# Designing a minibinder for a Streptomyces acyl carrier protein

The target was an acyl carrier protein from Streptomyces.

Target sequence: MPLTYDTLVSVLAEVTGVDEELITPQTTLLDIEMDSLLLVEFAVVLEERHGVDLADNLDLTQGSTIADLVQALAEQSPNAAAAPSTTAAQ

Starting binder: SRHSAREWIRKALERFIEEGGDDEEAIRRVIRRIIDVLEELIEEGEEEEFEEVISFLKEFAPKFSRRHRRYIRFIIKMFENLRERKKEAAQ

Here is the predicted structure of the unmutated complex.
């Protein structure tokens, strides 16, 4: 199943307990109190449900936004969400 | 002592595996403690002990199911990155 912004926000809300309506693309991981344990739990949920591996390719910080997270994950997906061939042209 | 943290982590992970390796509350408690230990070692600048804990986690990780190995792998990567950022900030 392809990973979308809406799915990411749903998982973030589930893990953190923050209402989905309060999460925006400009929200930071710090804003939703995403500490190290919650980040680990989020990463495990993504891997289990969507086959996404956060551990190898993300440079996430507490100042990273949800938009940054979505972009990083889209770039990592080798199947449907990967940017079409543009990365190979660079 | 410093080797006590590593010994505690070892015993806790071994117990988790011996009890079936599927108690999600048990693994969360162990992971929380591992995170606390690593954060403290980085804050205190205990580089040798930090590396020993990381090395132990890497050695132990294959004993988990693939699912729980993700916890350990992600923790290792996250804290290695944090340590590098702290070293860069200190320069």

All structures and binding effects described here were computed rather than measured.

## Helix 4 and the facing end of helix 2

Round 1 made the mutation F74Y in the binder's helix 4, where Phe74 lay against the target's Leu39, Val40, Ala43, Leu54 and Ala55. The predicted verdict was improved binding, and this became the working design. Tyr74 shifted toward target Val44 and hydrogen-bonded to Glu47, Asp53 and the Leu54 backbone. Its hydroxyl probably suited a hydrophobic patch with a polar rim.

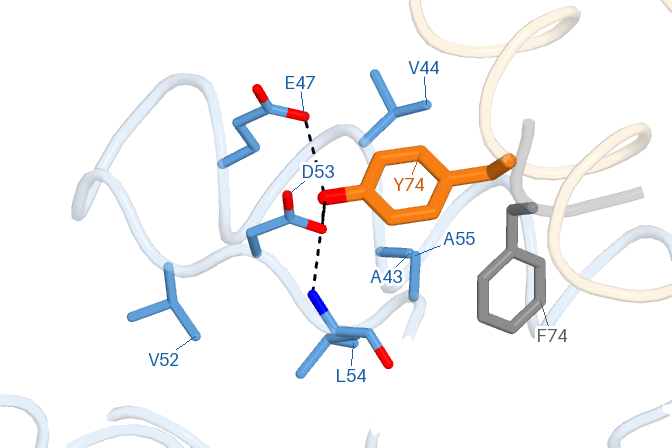
F74Y near target Ala43, Val44, Glu47, Asp53 and Leu54, with the old side chain gray, the new one orange and the target blue. Throughout, dashed lines are the polar contacts of just the one model drawn; the text follows the consensus of the predictions, so the two can differ.

Round 2 combined E47D/F64L/N81I. The binder's Glu47 and Phe64 had no lasting target contacts, while Asn81 hydrogen-bonded to the backbone of target Ala55. Tighter binding was computed, and all three were kept. Ile81 rested against target Asp59, and the other two remained uninvolved. That made Ile81 a plausible contributor, although its effect was not isolated.

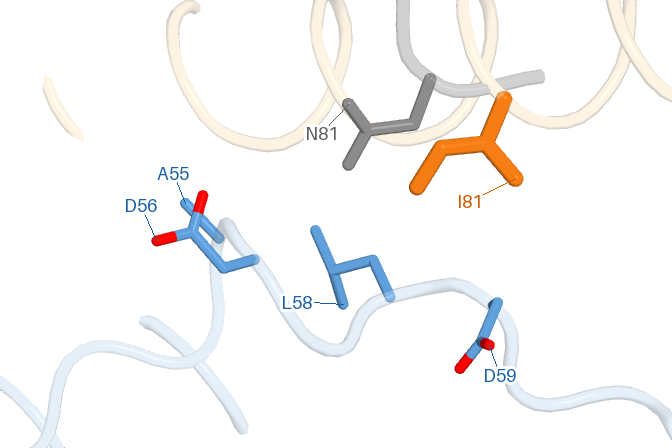
N81I beside target Ala55, Leu58 and Asp59.

Round 3 tried I35Y in helix 2, where Ile35 touched target Ser36 and Leu37. The predicted effect was strongly unfavorable, and the mutation was dropped. Tyr35 kept both contacts and hydrogen-bonded to Ser36, but the binder's Glu39 lost its own bond to that serine. The bulky ring may have crowded out an existing partner.

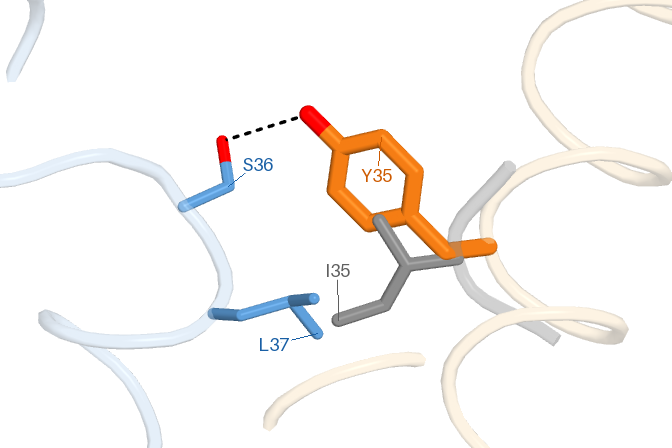
I35Y beside target Ser36 and Leu37.

Round 4 introduced M78L in helix 4, where Met78 met target Ser36, Val40 and Leu58. For this variant, the predicted strength of binding grew, so it became the working design. Leu78 settled against target Ser36 and Leu39, while binder Phe79 reached Ser36 and binder Arg85 hydrogen-bonded to the target's Leu60 backbone. The shorter, branched side chain perhaps let the helix seat better.

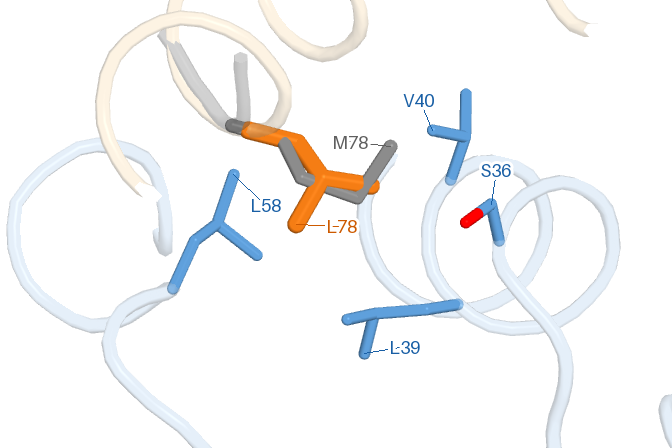
M78L among target Ser36, Leu39, Val40 and Leu58.

Round 5 tested Y74I. Tyr74 then spanned target Val40, Ala43, Val44, Leu54, Ala55 and Leu58, and retained its hydrogen bonds. In essence, the mutation pushed predicted binding downward, and tyrosine stayed. Ile74 reached only target Ala43 and Val44, and binder Lys77 replaced Arg73 as the salt-bridge partner of target Asp53. Isoleucine apparently lacked both the reach and the polar tip needed here.

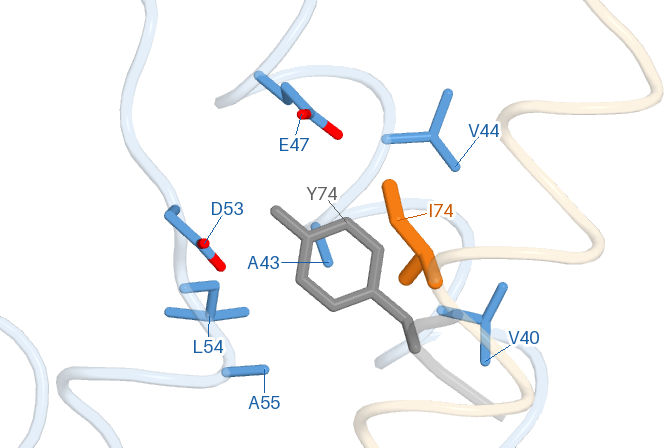
Y74I near target Ala43, Val44, Glu47, Asp53 and Leu54.

Round 6 made L78A, shortening the leucine that contacted target Ser36 and Leu39. All told, the variant was predicted to bind far more weakly and was discarded. Ala78 held no stable contact, and binder Ile81 and Arg85 lost their holds on target Leu58 and Leu60. A methyl group probably left a gap that methionine and leucine had filled.

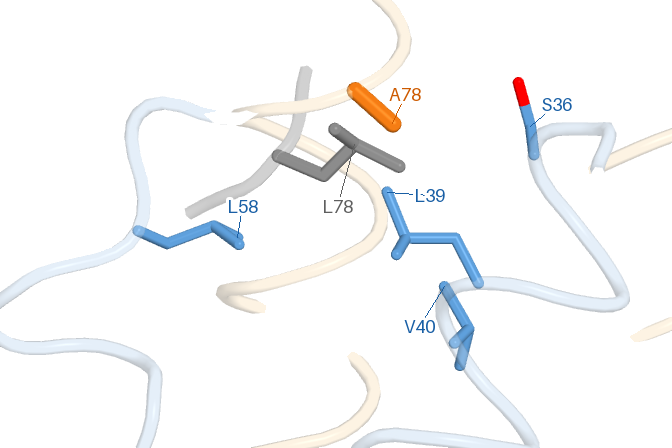
L78A among target Ser36, Leu39, Val40 and Leu58.

Round 7 combined R67Q/Y74W/F79Y. Binder Arg67 formed a salt bridge with target Glu48, Tyr74 covered the patch around target Ala43 and Leu54, and Phe79 touched target Ser36. The computed verdict was much worse binding, and none was kept. The binder could not be placed reliably, so new contacts could not be read. Lost charge or an oversized ring might have been responsible, but no single mutation could be blamed.

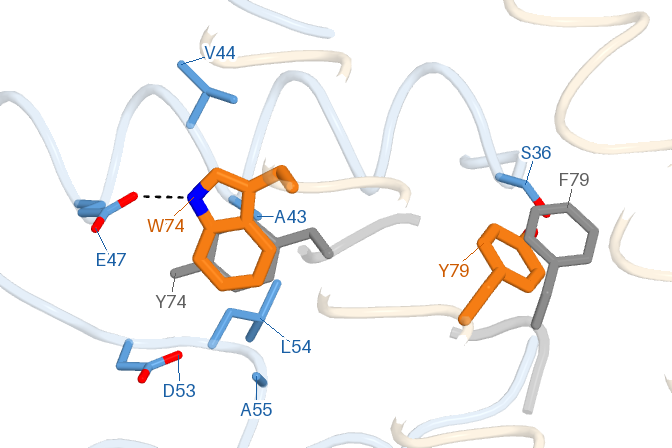
Y74W and F79Y with target Ser36, Ala43, Val44, Glu47 and Leu54.

Round 8 tried I31L in helix 2, where Ile31 grazed target Leu37. Essentially unaltered binding was computed, and the working design stood. Leu31 met Leu37 more fully, while binder Arg85 lost its bond to the target's Leu60 backbone. Either isomer seemed adequate at this peripheral position.

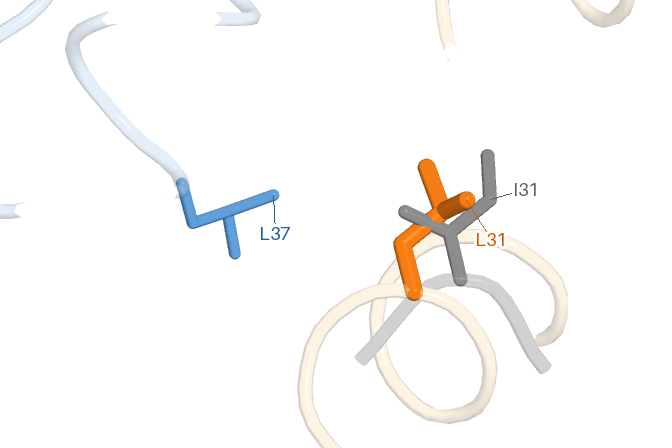
I31L beside target Leu37.

## The acidic rim and its neighbors

Round 9 reversed a charge with R70E. Binder Arg70 had formed salt bridges with target Glu47 and Glu48. The predicted effect was unfavorable, so arginine was retained. Glu70 touched target Val44 but placed a negative charge near Glu47, probably replacing attraction with repulsion.

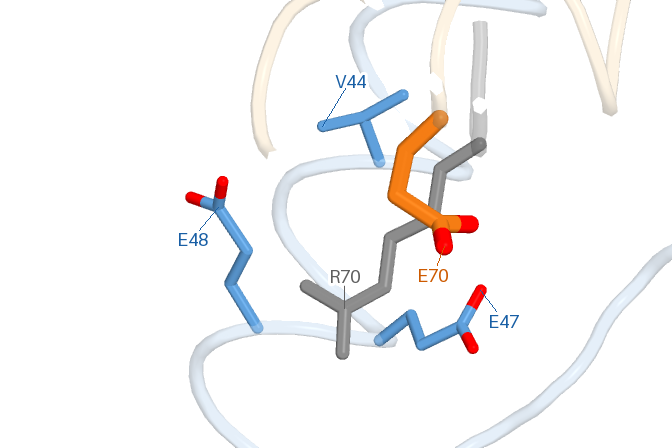
R70E near target Val44, Glu47 and Glu48.

Round 10 brought I31L/R73K/K77A/F79M together. Binder Ile31 grazed target Leu37, Arg73 paired with target Asp53, Lys77 lay on target Ala55 and Leu58, and Phe79 touched target Ser36. The predicted strength of binding grew, and all four were carried forward. Lys73 bridged to both Glu47 and Asp53, Ala77 kept the Ala55 contact, and Leu31 and Met79 only brushed the target. The added salt bridge may have helped, but among these mutations only I31L had been tested alone, with little effect.

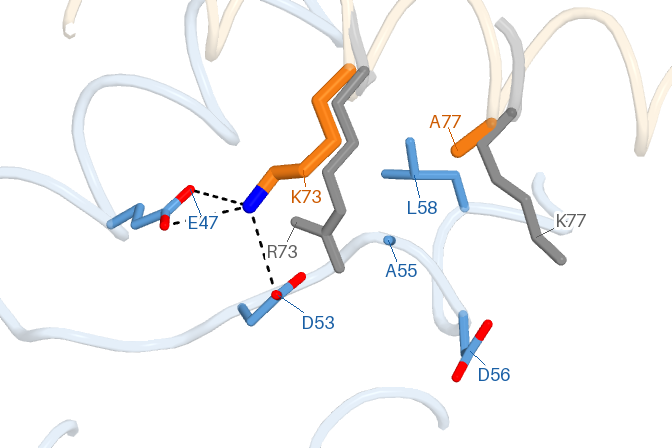
R73K and K77A near target Glu47, Asp53, Ala55 and Leu58.

## The binder's outer positions

Round 11 made E18G in helix 1, where Glu18 had no persistent target contact. Basically, this left predicted binding where it was, and it was not adopted. Gly18 was equally uninvolved, and the position seemed to tolerate even a residue that tends to loosen helices.

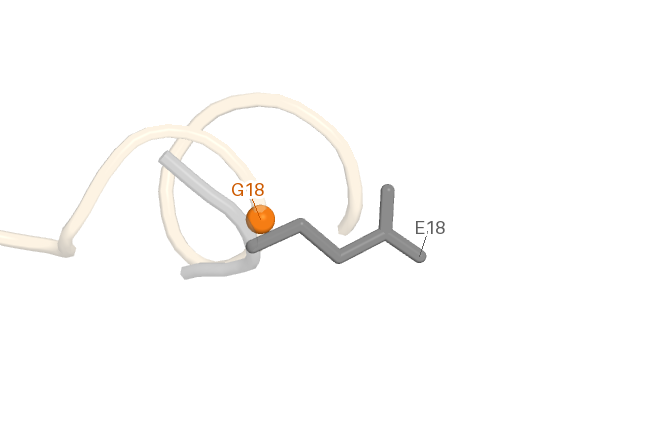
E18G, with no target residue close enough to draw.

Round 12 combined R33E/F56L/R66P, in helices 2, 3 and 4, at positions without regular target contact. Overall, the variant was predicted to bind much as before, and the working design was unchanged. The new residues also stayed clear of the target, which probably explained the tolerance.

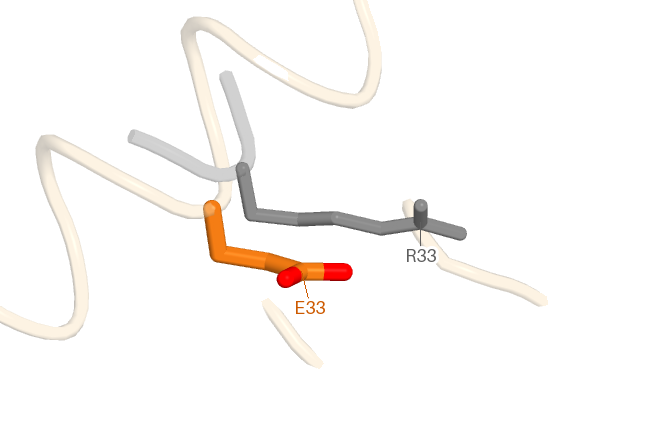
R33E, with no target residue within drawing range.

## Around target Ser36 and Leu37, and along helix 4

Round 13 tested L31I/I35V/L78A/M79N. Binder Leu31 grazed target Leu37, Ile35 touched target Ser36 and Leu37, Leu78 met target Ser36, Leu39 and Leu58, and Met79 brushed Ser36. The predicted verdict was far worse binding, and the set was rejected. Ile31, Val35 and Ala78 made only glancing contacts, and Asn79 made no lasting one. L78A was the likeliest cause, given round 6, though the others may have contributed.

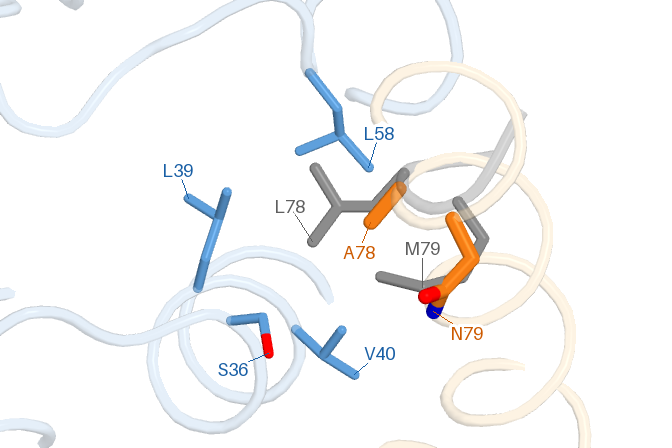
L78A and M79N near target Ser36, Leu39, Val40 and Leu58.

Round 14 took R33E alone, at a helix 2 arginine that did not engage the target. The computed binding was about the same, and the mutation was left out. Glu33 found no partner either. Unlike at position 70, charge reversal seemed harmless, presumably because no target acid lay close by.

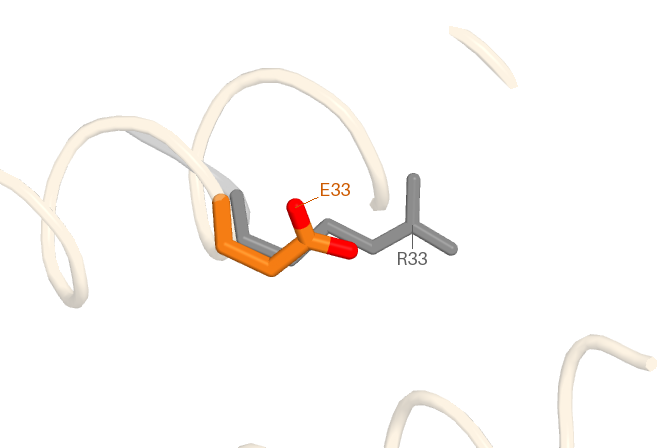
R33E alone, with no target residue near enough to show.

Round 15 combined L31W/I35T/I75A. Binder Leu31 grazed target Leu37, Ile35 lay against target Ser36 and Leu37, and Ile75 contacted target Val40. The predicted effect was favorable, and the variant became the working design. Trp31 and Thr35 only skimmed Leu37, and Ala75 skimmed Val40, but binder Leu78 now pressed on Val40. Smaller neighbors may have let Leu78 settle in, although the contacts did not clearly explain the gain or single out a mutation.

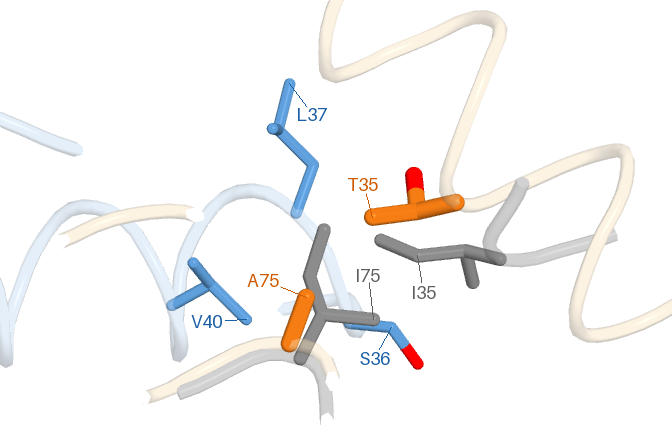
I35T and I75A beside target Ser36, Leu37 and Val40.

Round 16 made R70Q, removing an arginine that touched target Val44 and formed salt bridges with Glu47 and Glu48. The predicted strength of binding shrank, and Arg70 stayed. Gln70 kept only the Val44 contact, and binder Leu78 slipped off target Val40. Since both neutral and negative replacements fared worse, the positive charge itself probably mattered.

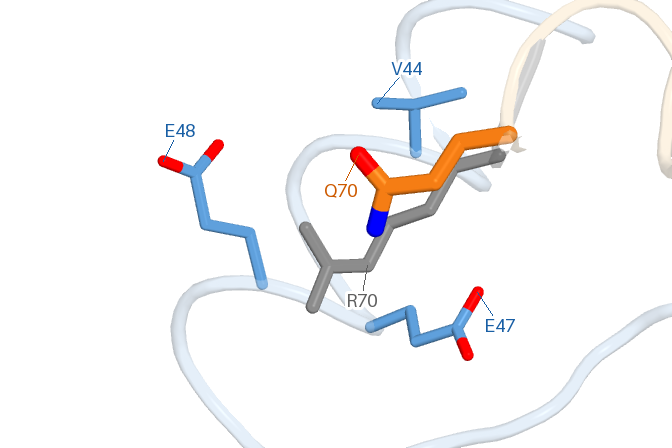
R70Q near target Val44, Glu47 and Glu48.

Round 17 tried L82A in helix 4, where Leu82 lightly touched target Ser36. In short, this pushed predicted binding downward, and it was not kept. Ala82 had no sustained contact, and binder Leu78 again lost target Val40. Leu82 may have supported the packing one helical turn away despite its own slight contact.

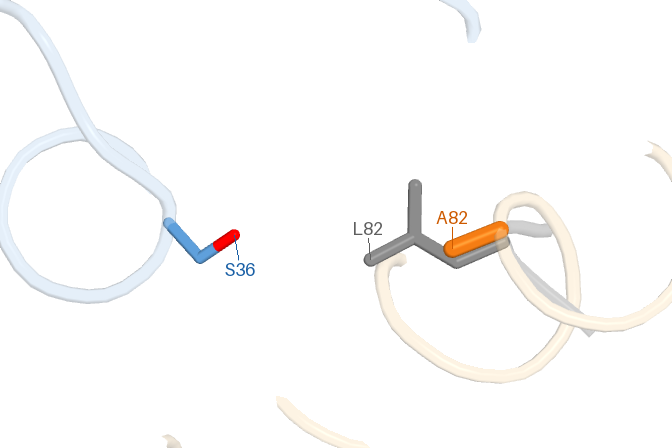
L82A beside target Ser36.

## The whole interface

The best design came from round 15. It had a confidently modelled interface and was predicted to bind far better than the starting binder.

Final binder: SRHSAREWIRKALERFIEEGGDDEEAIRRVWRRITDVLEELIEEGEDEEFEEVISFLKEFAPKLSRRHRRYIKYAIALMEILRERKKEAAQ

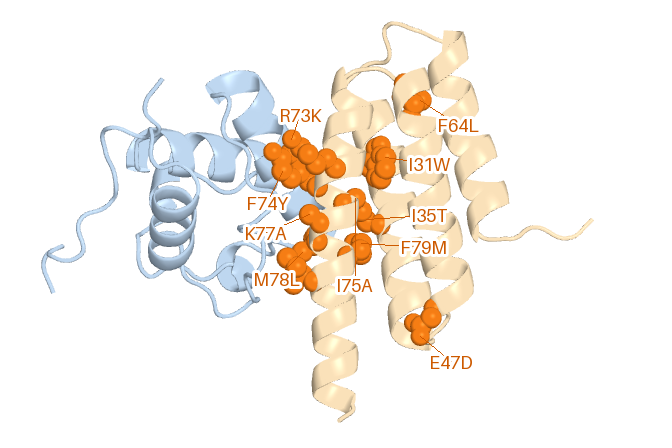
The final complex, with the target pale blue, the binder pale orange and side chains that differ from the start as orange spheres.

The predictions favored a helix with a hydrophobic center and positively charged flanks. Binder Tyr74 covered the patch around target Ala43, Val44 and Leu54 while hydrogen-bonding to Glu47 and nearby backbone. Leu78 filled the space by target Ser36, Leu39, Val40 and Leu58, with Tyr71 and Ile81 extending the packing and Leu82 apparently supporting it.

Around that center, binder Arg70 paired with target Glu47 and Glu48, Arg67 with Glu48, Lys73 with Glu47 and Asp53, and Arg85 with Asp59. From helix 2, binder Arg28 and Arg32 met target Glu41 and Asp35, and binder Glu39 hydrogen-bonded to target Ser36. Of these polar residues, only Arg70 was tested alone.

On the binder, the predictions favored tyrosine at 74, leucine at 78 and 82, and arginine at 70, with freedom at outlying positions such as 18 and 33. They argued against tyrosine's bulk at 35, isoleucine at 74, alanine at 78 or 82, and giving up the positive charge at 70.